How does a small helical protein grip a surface where greasy side chains lie among charged ones? That is the problem posed by this site on a phage-associated repressor from Bacilli, whose sequence here may represent a single domain. The minibinder meets it with two helices, which have to cover nonpolar patches while accommodating the polar groups around them. Every structure and every effect on binding described here is predicted by computer, and none is measured at the bench.

Target sequence: MSAKKTFFASNLKYLRLKKNMEQLELANLLGRKSSSSISEWEKGKYTPKSGLLSDIAAIFDVSLTALMEEDLTLENKGVSYQLPQRELAMISEQLSENNYTKWVDFAQILLEQQAKEDRELDNH

Starting binder: SKAEILAEFQARMSKLFDRVLKIAANHRKFQARLKKRLAKKAGDKETAENIRKELAISEEVFKDQMQAGLKELRQIWLDYQAALQ

Backbone model:
Amino acid sequence: MSAKKTFFASNLKYLRLKKNMEQLELANLLGRKSSSSISEWEKGKYTPKSGLLSDIAAIFDVSLTALMEEDLTLENKGVSYQLPQRELAMISEQLSENNYTKWVDFAQILLEQQAKEDRELDNH
Amino acid sequence: SKAEILAEFQARMSKLFDRVLKIAANHRKFQARLKKRLAKKAGDKETAENIRKELAISEEVFKDQMQAGLKELRQIWLDYQAALQ
């Protein structure tokens, strides 16, 4: 109930977008027909009542303390992990045929993200 | 046994890949919906700007999720190697 209210607003938006959830979808899970309260909460204008806060924490499977007092947006920030090519080859050789197919799809996503990062650096 | 250790490795990898690929599929659908809405609301400057901010944050969150997936992949590999010793 202090100056720390700003973590709730940013945490709520982060957790919602982590689930690829629109504001109206979250409102519906909370028994509401409009997203206006969600929008105001995410702007930091208001903090919902403790019962709603508990419901929100349950929806996103986080503790109420984490939702309110920790900056959850810092999770895995700013670190790009790369495995040496030798390790990737070893892993690939151990994968079942089915897992290998899934790995190729995942690797393509990682390559697309790397290409976007490289283009952003070149444009700046 | 080595067979059991390999089976555990395959199960953990399958679970990880299913999760990250489902996240990616949902992300693509979410991005597509927001971009369609942005096109419809281009004349409403405040709404359009809010949608652009959501798209940007959604993309940053998605990057973090994929990197967390790669980190978990490495951990599964290290656990497998340790179990073989």

Each mutant is made from, and compared with, the best design so far, called the parent. Swaps always refer to the binder.

## Positions 66 and 71

What happens when M66T and K71V shorten two side chains on helix 2?

Predicted binding stays about the same. T66 gives up methionine's contact with target I109, but still meets F106 and adds a hydrogen bond to Q113. V71 rests against target Y81 as the lysine does, while binder L73 slips away from target F106. The new polar contact may offset the lost packing. The parent is kept.

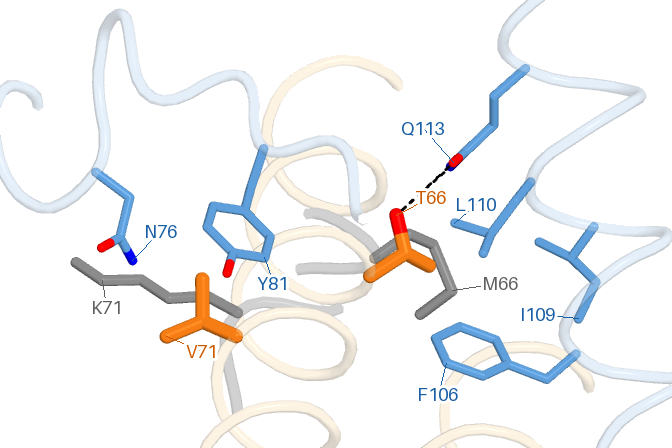
M66T and K71V near target Y81, F106, I109 and Q113, with old side chains gray, new ones orange and target residues blue. Each close-up shows one of several predicted models, with close polar atoms joined by dashes; the discussion ignores those that don't recur across predictions.

## Positions 10 and 73

How does the binder respond to Q10S on helix 1 with L73Y on helix 2?

It is predicted to bind much as the parent does. Serine loses glutamine's hydrogen bonds to the backbone of target Q94 and S96, keeping only its own backbone link to N99. Y73 stays against target I91 and W103 and trades F106 for L83. Either both swaps are tolerated or their effects cancel, and neither is retained.

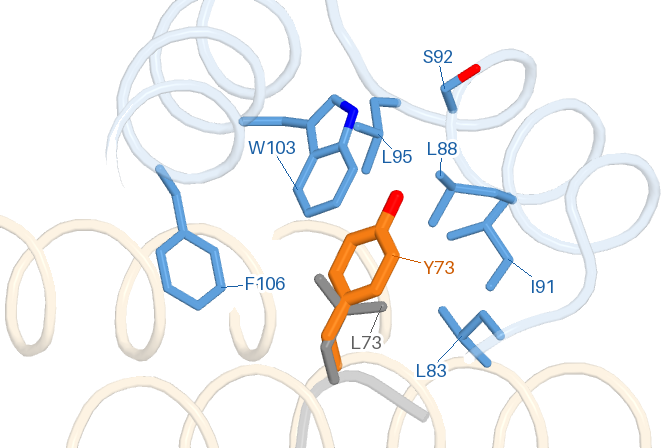
L73Y among target L83, I91, W103 and F106.

## Position 21

What does L21E do by putting a charge on helix 1?

It brings no clear predicted gain or loss. Leucine lies against target K102, D105 and F106, whereas glutamate finds no lasting partner, even with that lysine nearby. The leucine's packing therefore seems dispensable, though the parent keeps it.

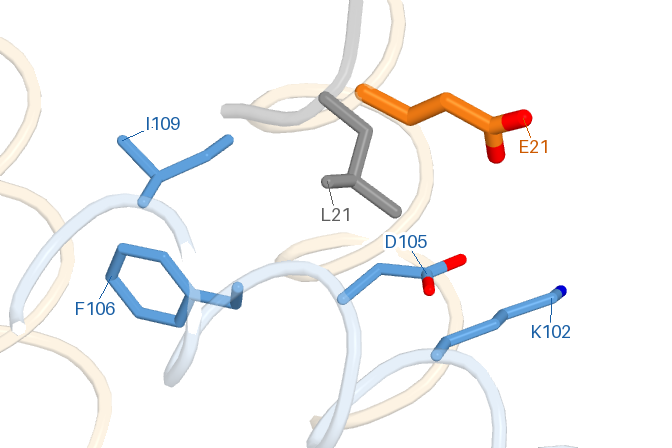
L21E beside target K102, D105 and F106.

## Position 64

Does removing a charge from helix 2 with D64N matter?

Expected binding is essentially unchanged. Aspartate forms a salt bridge with target K77, while asparagine sits against the neighboring loop residue N76 and hydrogen bonds to its side chain and backbone. One polar attachment appears to stand in for another. D64 stays.

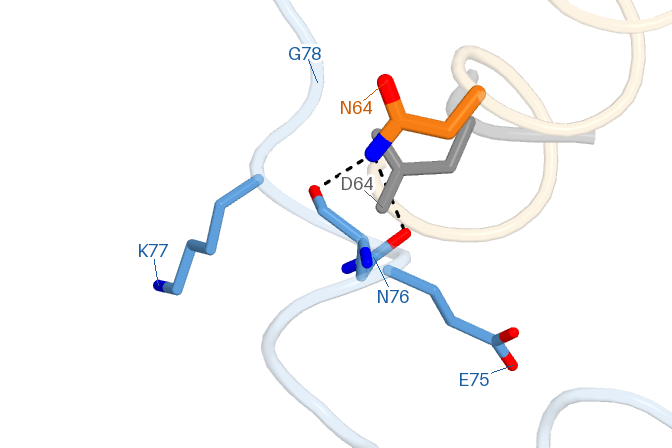
D64N next to target N76 and K77.

## Position 6

What follows from L6Q, near the start of helix 1?

The mutant and the parent are comparable predicted binders. Both side chains only graze target Q94, so there is probably little at stake here. Binder Q10 picks up a hydrogen bond to target S96 without evident benefit, and the swap is set aside.

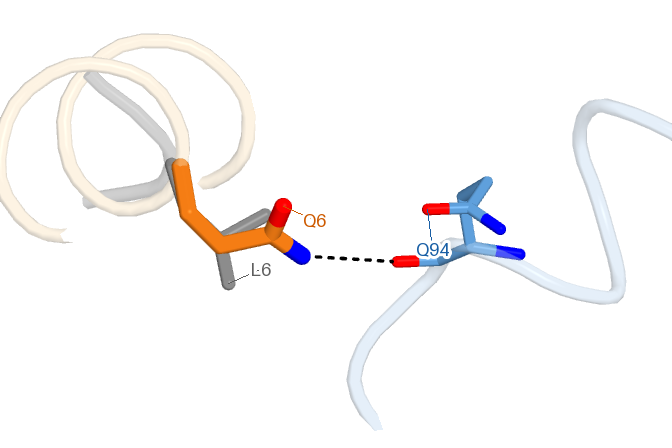
L6Q near target Q94.

## Positions 17 and 58

How do F17M on helix 1 and S58A on helix 2 fare together?

They leave predicted binding level, and neither is adopted. Methionine keeps phenylalanine's contacts with target K102, W103 and F106 but misses L95 and N99. A58 loses serine's faint touch on target L17 and N20. A flexible nonpolar chain seems able to cover the target's aromatic rings adequately.

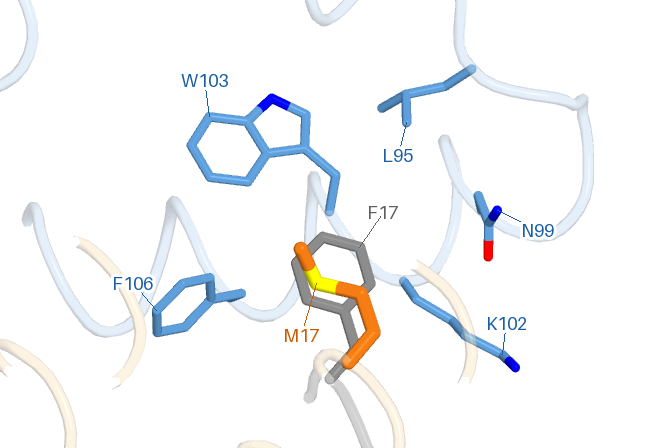
F17M facing target L95, N99, K102, W103 and F106.

## Positions 30 and 54

What comes of pairing F30Y on helix 1 with E54D on helix 2?

No appreciable change in binding is predicted. Phenylalanine spans target L17, N20, M21 and E22, but tyrosine holds only L17. The shorter acid at 54 moves its salt bridge from target R16 to K13 and escapes the like charge of E42. These effects may balance, and the parent stands.

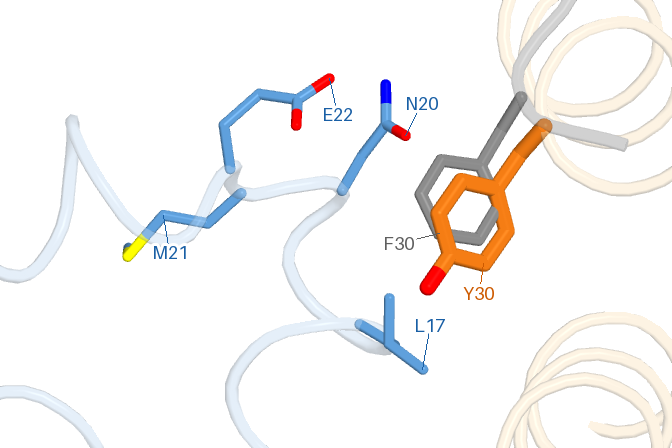
F30Y alongside target L17, N20, M21 and E22.

## Position 66

Does a branched side chain, M66I, make a difference on helix 2?

The mutant is expected to bind about as well as the parent. Isoleucine reaches the same target residues as methionine, namely F106, I109 and Q113. Taken with the earlier threonine, this suggests that the spot accepts several shapes. Methionine remains.

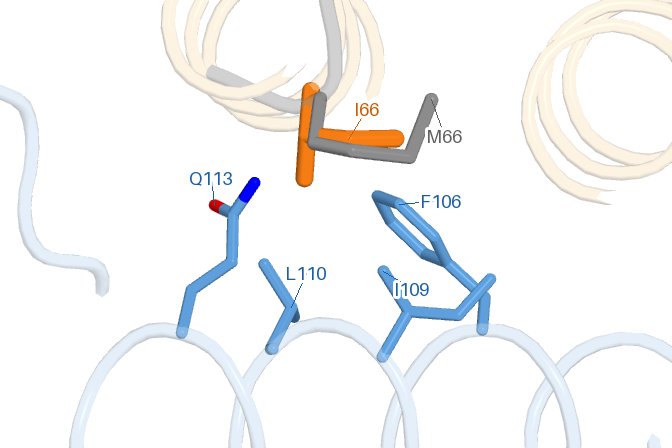
M66I against target F106, I109 and Q113.

## Position 10

What if Q10N shortens the amide side chain on helix 1?

Predicted affinity hardly moves. Asparagine reproduces glutamine's hydrogen bonds to target N99 and to the backbone of Q94 and S96, which probably accounts for the tie. Nearby, binder L6 settles against target Q94 and binder S14 loses its backbone bond to N99. The parent keeps Q10.

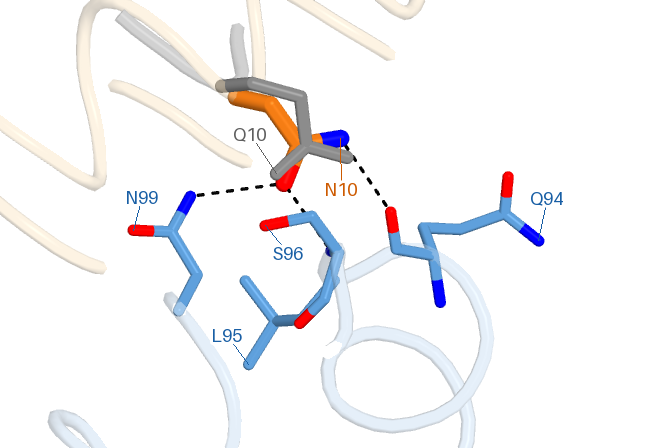
Q10N with target Q94, L95, S96 and N99.

## Positions 54 and 74

What happens when E54D is combined with R74H, farther along helix 2?

The pair gives a predicted gain and becomes the new parent. E54 pairs with target R16 but lies close to the acidic E42, whereas D54 avoids that repulsion, bridges both K13 and R16, and touches L17. Where R74 only leans on target L83, the histidine ring also meets Y81 and E87 and hydrogen bonds to both.

Better matching of polar groups at either position could explain the result. Neither swap is tested alone, and E54D is neutral alongside F30Y, so the credit belongs to the pair.

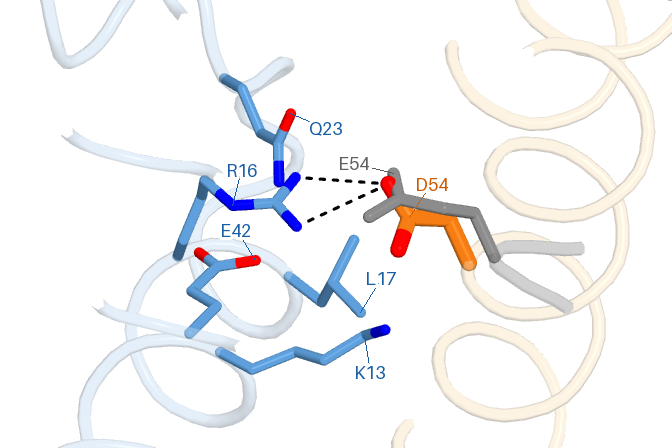
E54D amid target K13, R16, L17 and E42.

## Positions 63 and 77

How does this parent take K63Q and W77M, both on helix 2?

Its predicted binding is much the same with or without them. Q63 still touches target Q113 but lacks lysine's salt bridge to E117. M77 keeps tryptophan's contact with target I91, leaves M90 and Q94, and reaches E87. Neither the bridge nor the large ring appears essential, and the parent is unchanged.

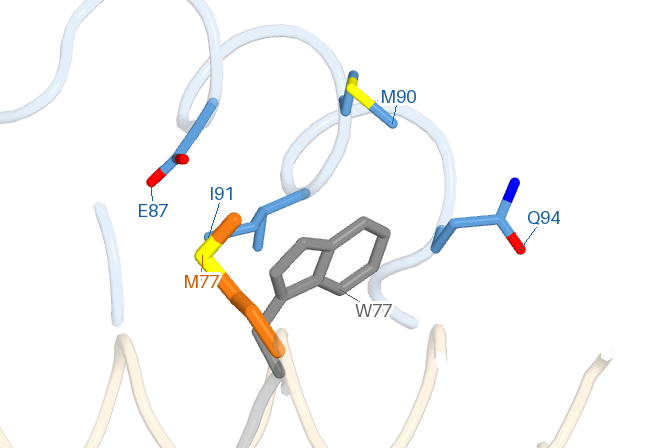
W77M near target E87, M90, I91 and Q94.

## Positions 34 and 63

What is the effect of L34R on helix 1 together with K63H on helix 2?

The mutant is a poorer predicted binder and is dropped. R34 turns leucine's contact with target E22 into a salt bridge, but also brings positive charge close to target R16. Binder R33 and R37 lose their bridges to target E25 and E22, respectively. H63 holds target E117 through a hydrogen bond in place of a salt bridge.

Since K63Q gives up that bridge without apparent cost, crowded positive charge around R34 is the likelier cause, although the swaps are not separated.

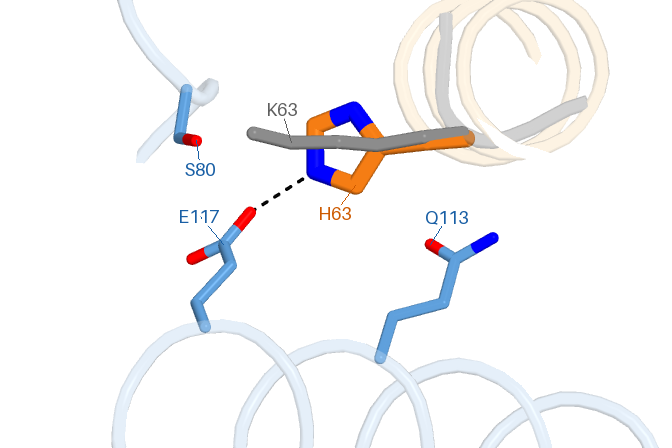
K63H beside target S80, Q113 and E117.

## Positions 21 and 30

What if helix 1 gains a ring through L21F and sheds one through F30S?

This combination is predicted to weaken binding, so the parent stays. F21 meets target K102, D105 and F106 just as leucine does. Serine, however, abandons the target L17, N20 and M21 surface covered by F30, and binder R33 loses its bridges to target E22 and E25.

Removing the ring at 30 plausibly loosens this region, given that the tolerated tyrosine still covers L17. F21 may contribute too, as nearby binder F17 loses touch with target L95.

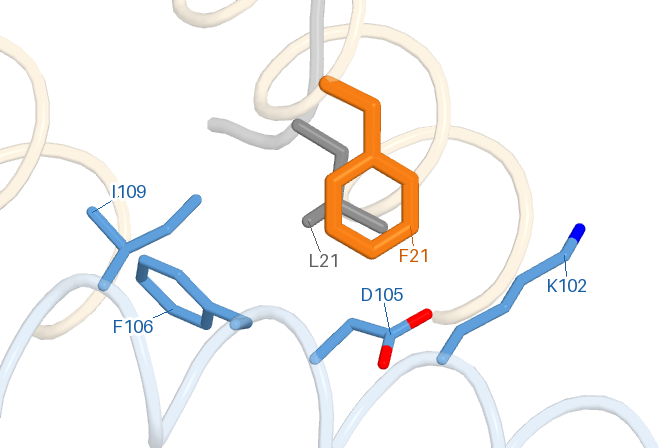
L21F by target K102, D105, F106 and I109.

## Valine at position 77

How much does side-chain size count when W77V is made on helix 2?

It counts for little here, as predicted binding holds steady. Valine retains target M90 and I91 and exchanges Q94 for E87. Binder F9 now reaches target M90 and binder L73 reaches L83, while H74 loses its hydrogen bond to target E87. Neighbors may be compensating for the missing bulk. The swap is not carried forward.

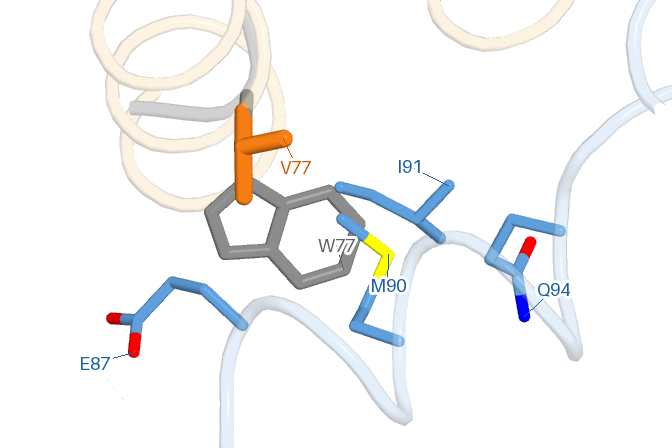
W77V with target E87, M90, I91 and Q94.

## Positions 46 and 60

What results when E46K and E60Q replace two acids on helix 2?

The expected strength of binding is about equal to the parent's. K46 converts a salt bridge with target K43 into a meeting of like charges, and Q60 loses a glancing contact with target K77. The contacts do not explain why the reversal is tolerated. Both glutamates stay.

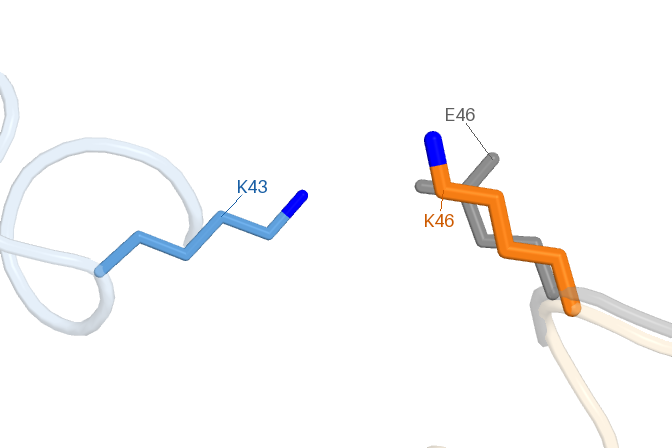
E46K opposite target K43.

## Leucine at position 77

Where does W77L, a medium-sized nonpolar swap on helix 2, leave the binder?

It is neither a better nor a poorer predicted binder. Leucine touches target E87 and I91 and releases M90 and Q94, while binder Q81 takes up contact with M90. Every side chain tried here reaches target I91, which may be all this position needs. The parent retains tryptophan.

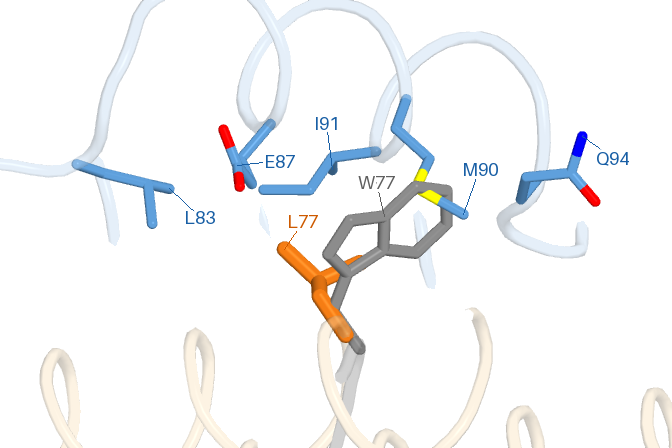
W77L among target E87, M90, I91 and Q94.

## Position 61

What does one extra carbon on helix 2, from V61I, do?

The mutant is expected to be a stronger binder, and it takes over as the parent. Valine nestles against target Y14 and K18, and isoleucine keeps both while extending to L17. As the only swap, V61I earns the credit, probably because it fills this nonpolar surface more completely.

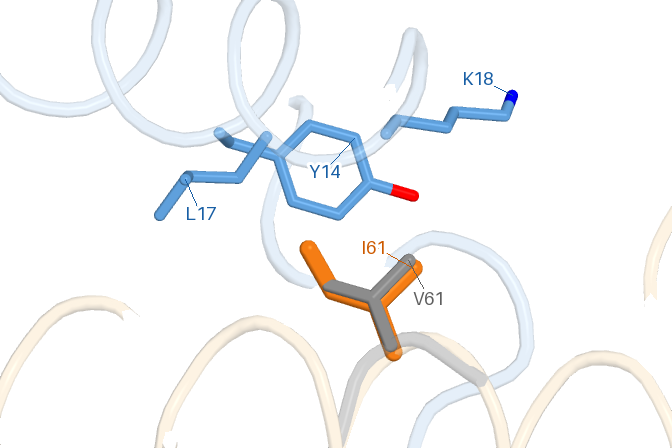
V61I against target Y14, L17 and K18.

## Positions 10 and 24

How does binding respond when Q10M and A24L make helix 1 more hydrophobic?

The predicted loss is large, and both swaps are discarded. M10 still lies against target L95 and S96 but cannot make glutamine's side-chain hydrogen bonds. L24 presses on target I109, which alanine only brushes, and binder L21 and M66 both lose contact with target F106.

Q10S also forfeits those hydrogen bonds without a predicted penalty, so their absence is an incomplete explanation. The leucine may wedge the surfaces apart, or methionine may suit the polar surroundings badly, and this mutant cannot distinguish the two.

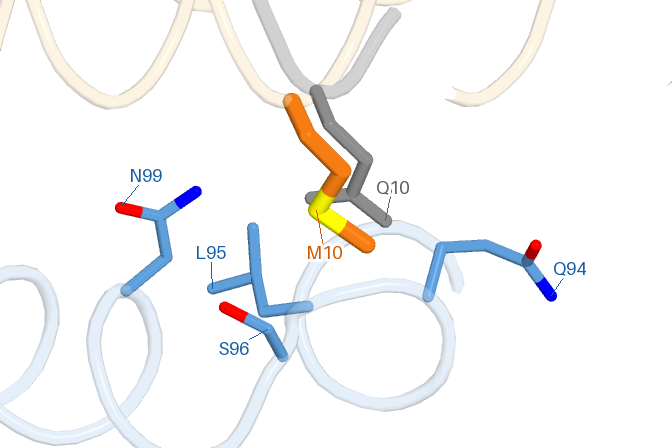
Q10M near target Q94, L95, S96 and N99.

## What does this target want from a binder?

The best design carries E54D, V61I and R74H. It is a far better predicted binder than the start, and its interface is modelled with confidence.

Final binder: SKAEILAEFQARMSKLFDRVLKIAANHRKFQARLKKRLAKKAGDKETAENIRKDLAISEEIFKDQMQAGLKELHQIWLDYQAALQ

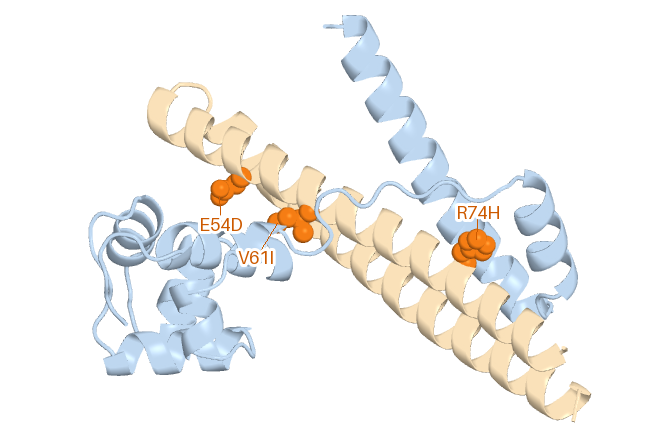
The whole final complex, with the target pale blue, the binder pale orange and the side chains that differ from the start as orange spheres.

Around target Y14, L17 and K18, the predictions favor close nonpolar cover, with isoleucine at binder position 61 and probably an aromatic ring at 30. They also favor, as a pair, a short acid at 54 reaching target K13 and R16 and a histidine at 74 bonding to target Y81 and E87. Binder R33 and R37 supply the positive charge that faces target E22 and E25.

Elsewhere, binder F17, M66, L73 and W77 cover the target's I91, W103, F106 and I109 surface. The predictions allow some freedom here, especially at 77, where nonpolar side chains from valine to tryptophan serve about equally. Position 10 accepts the polar residues glutamine, asparagine and serine, while the swaps tried at 6, 46, 60 and 64 make little difference.

The predictions disfavor crowding more positive charge in at 34, stripping the ring from 30, and combining a nonpolar residue at 10 with added bulk at 24. Each of these cautions is inferred from a double mutant, so none is pinned to a single swap.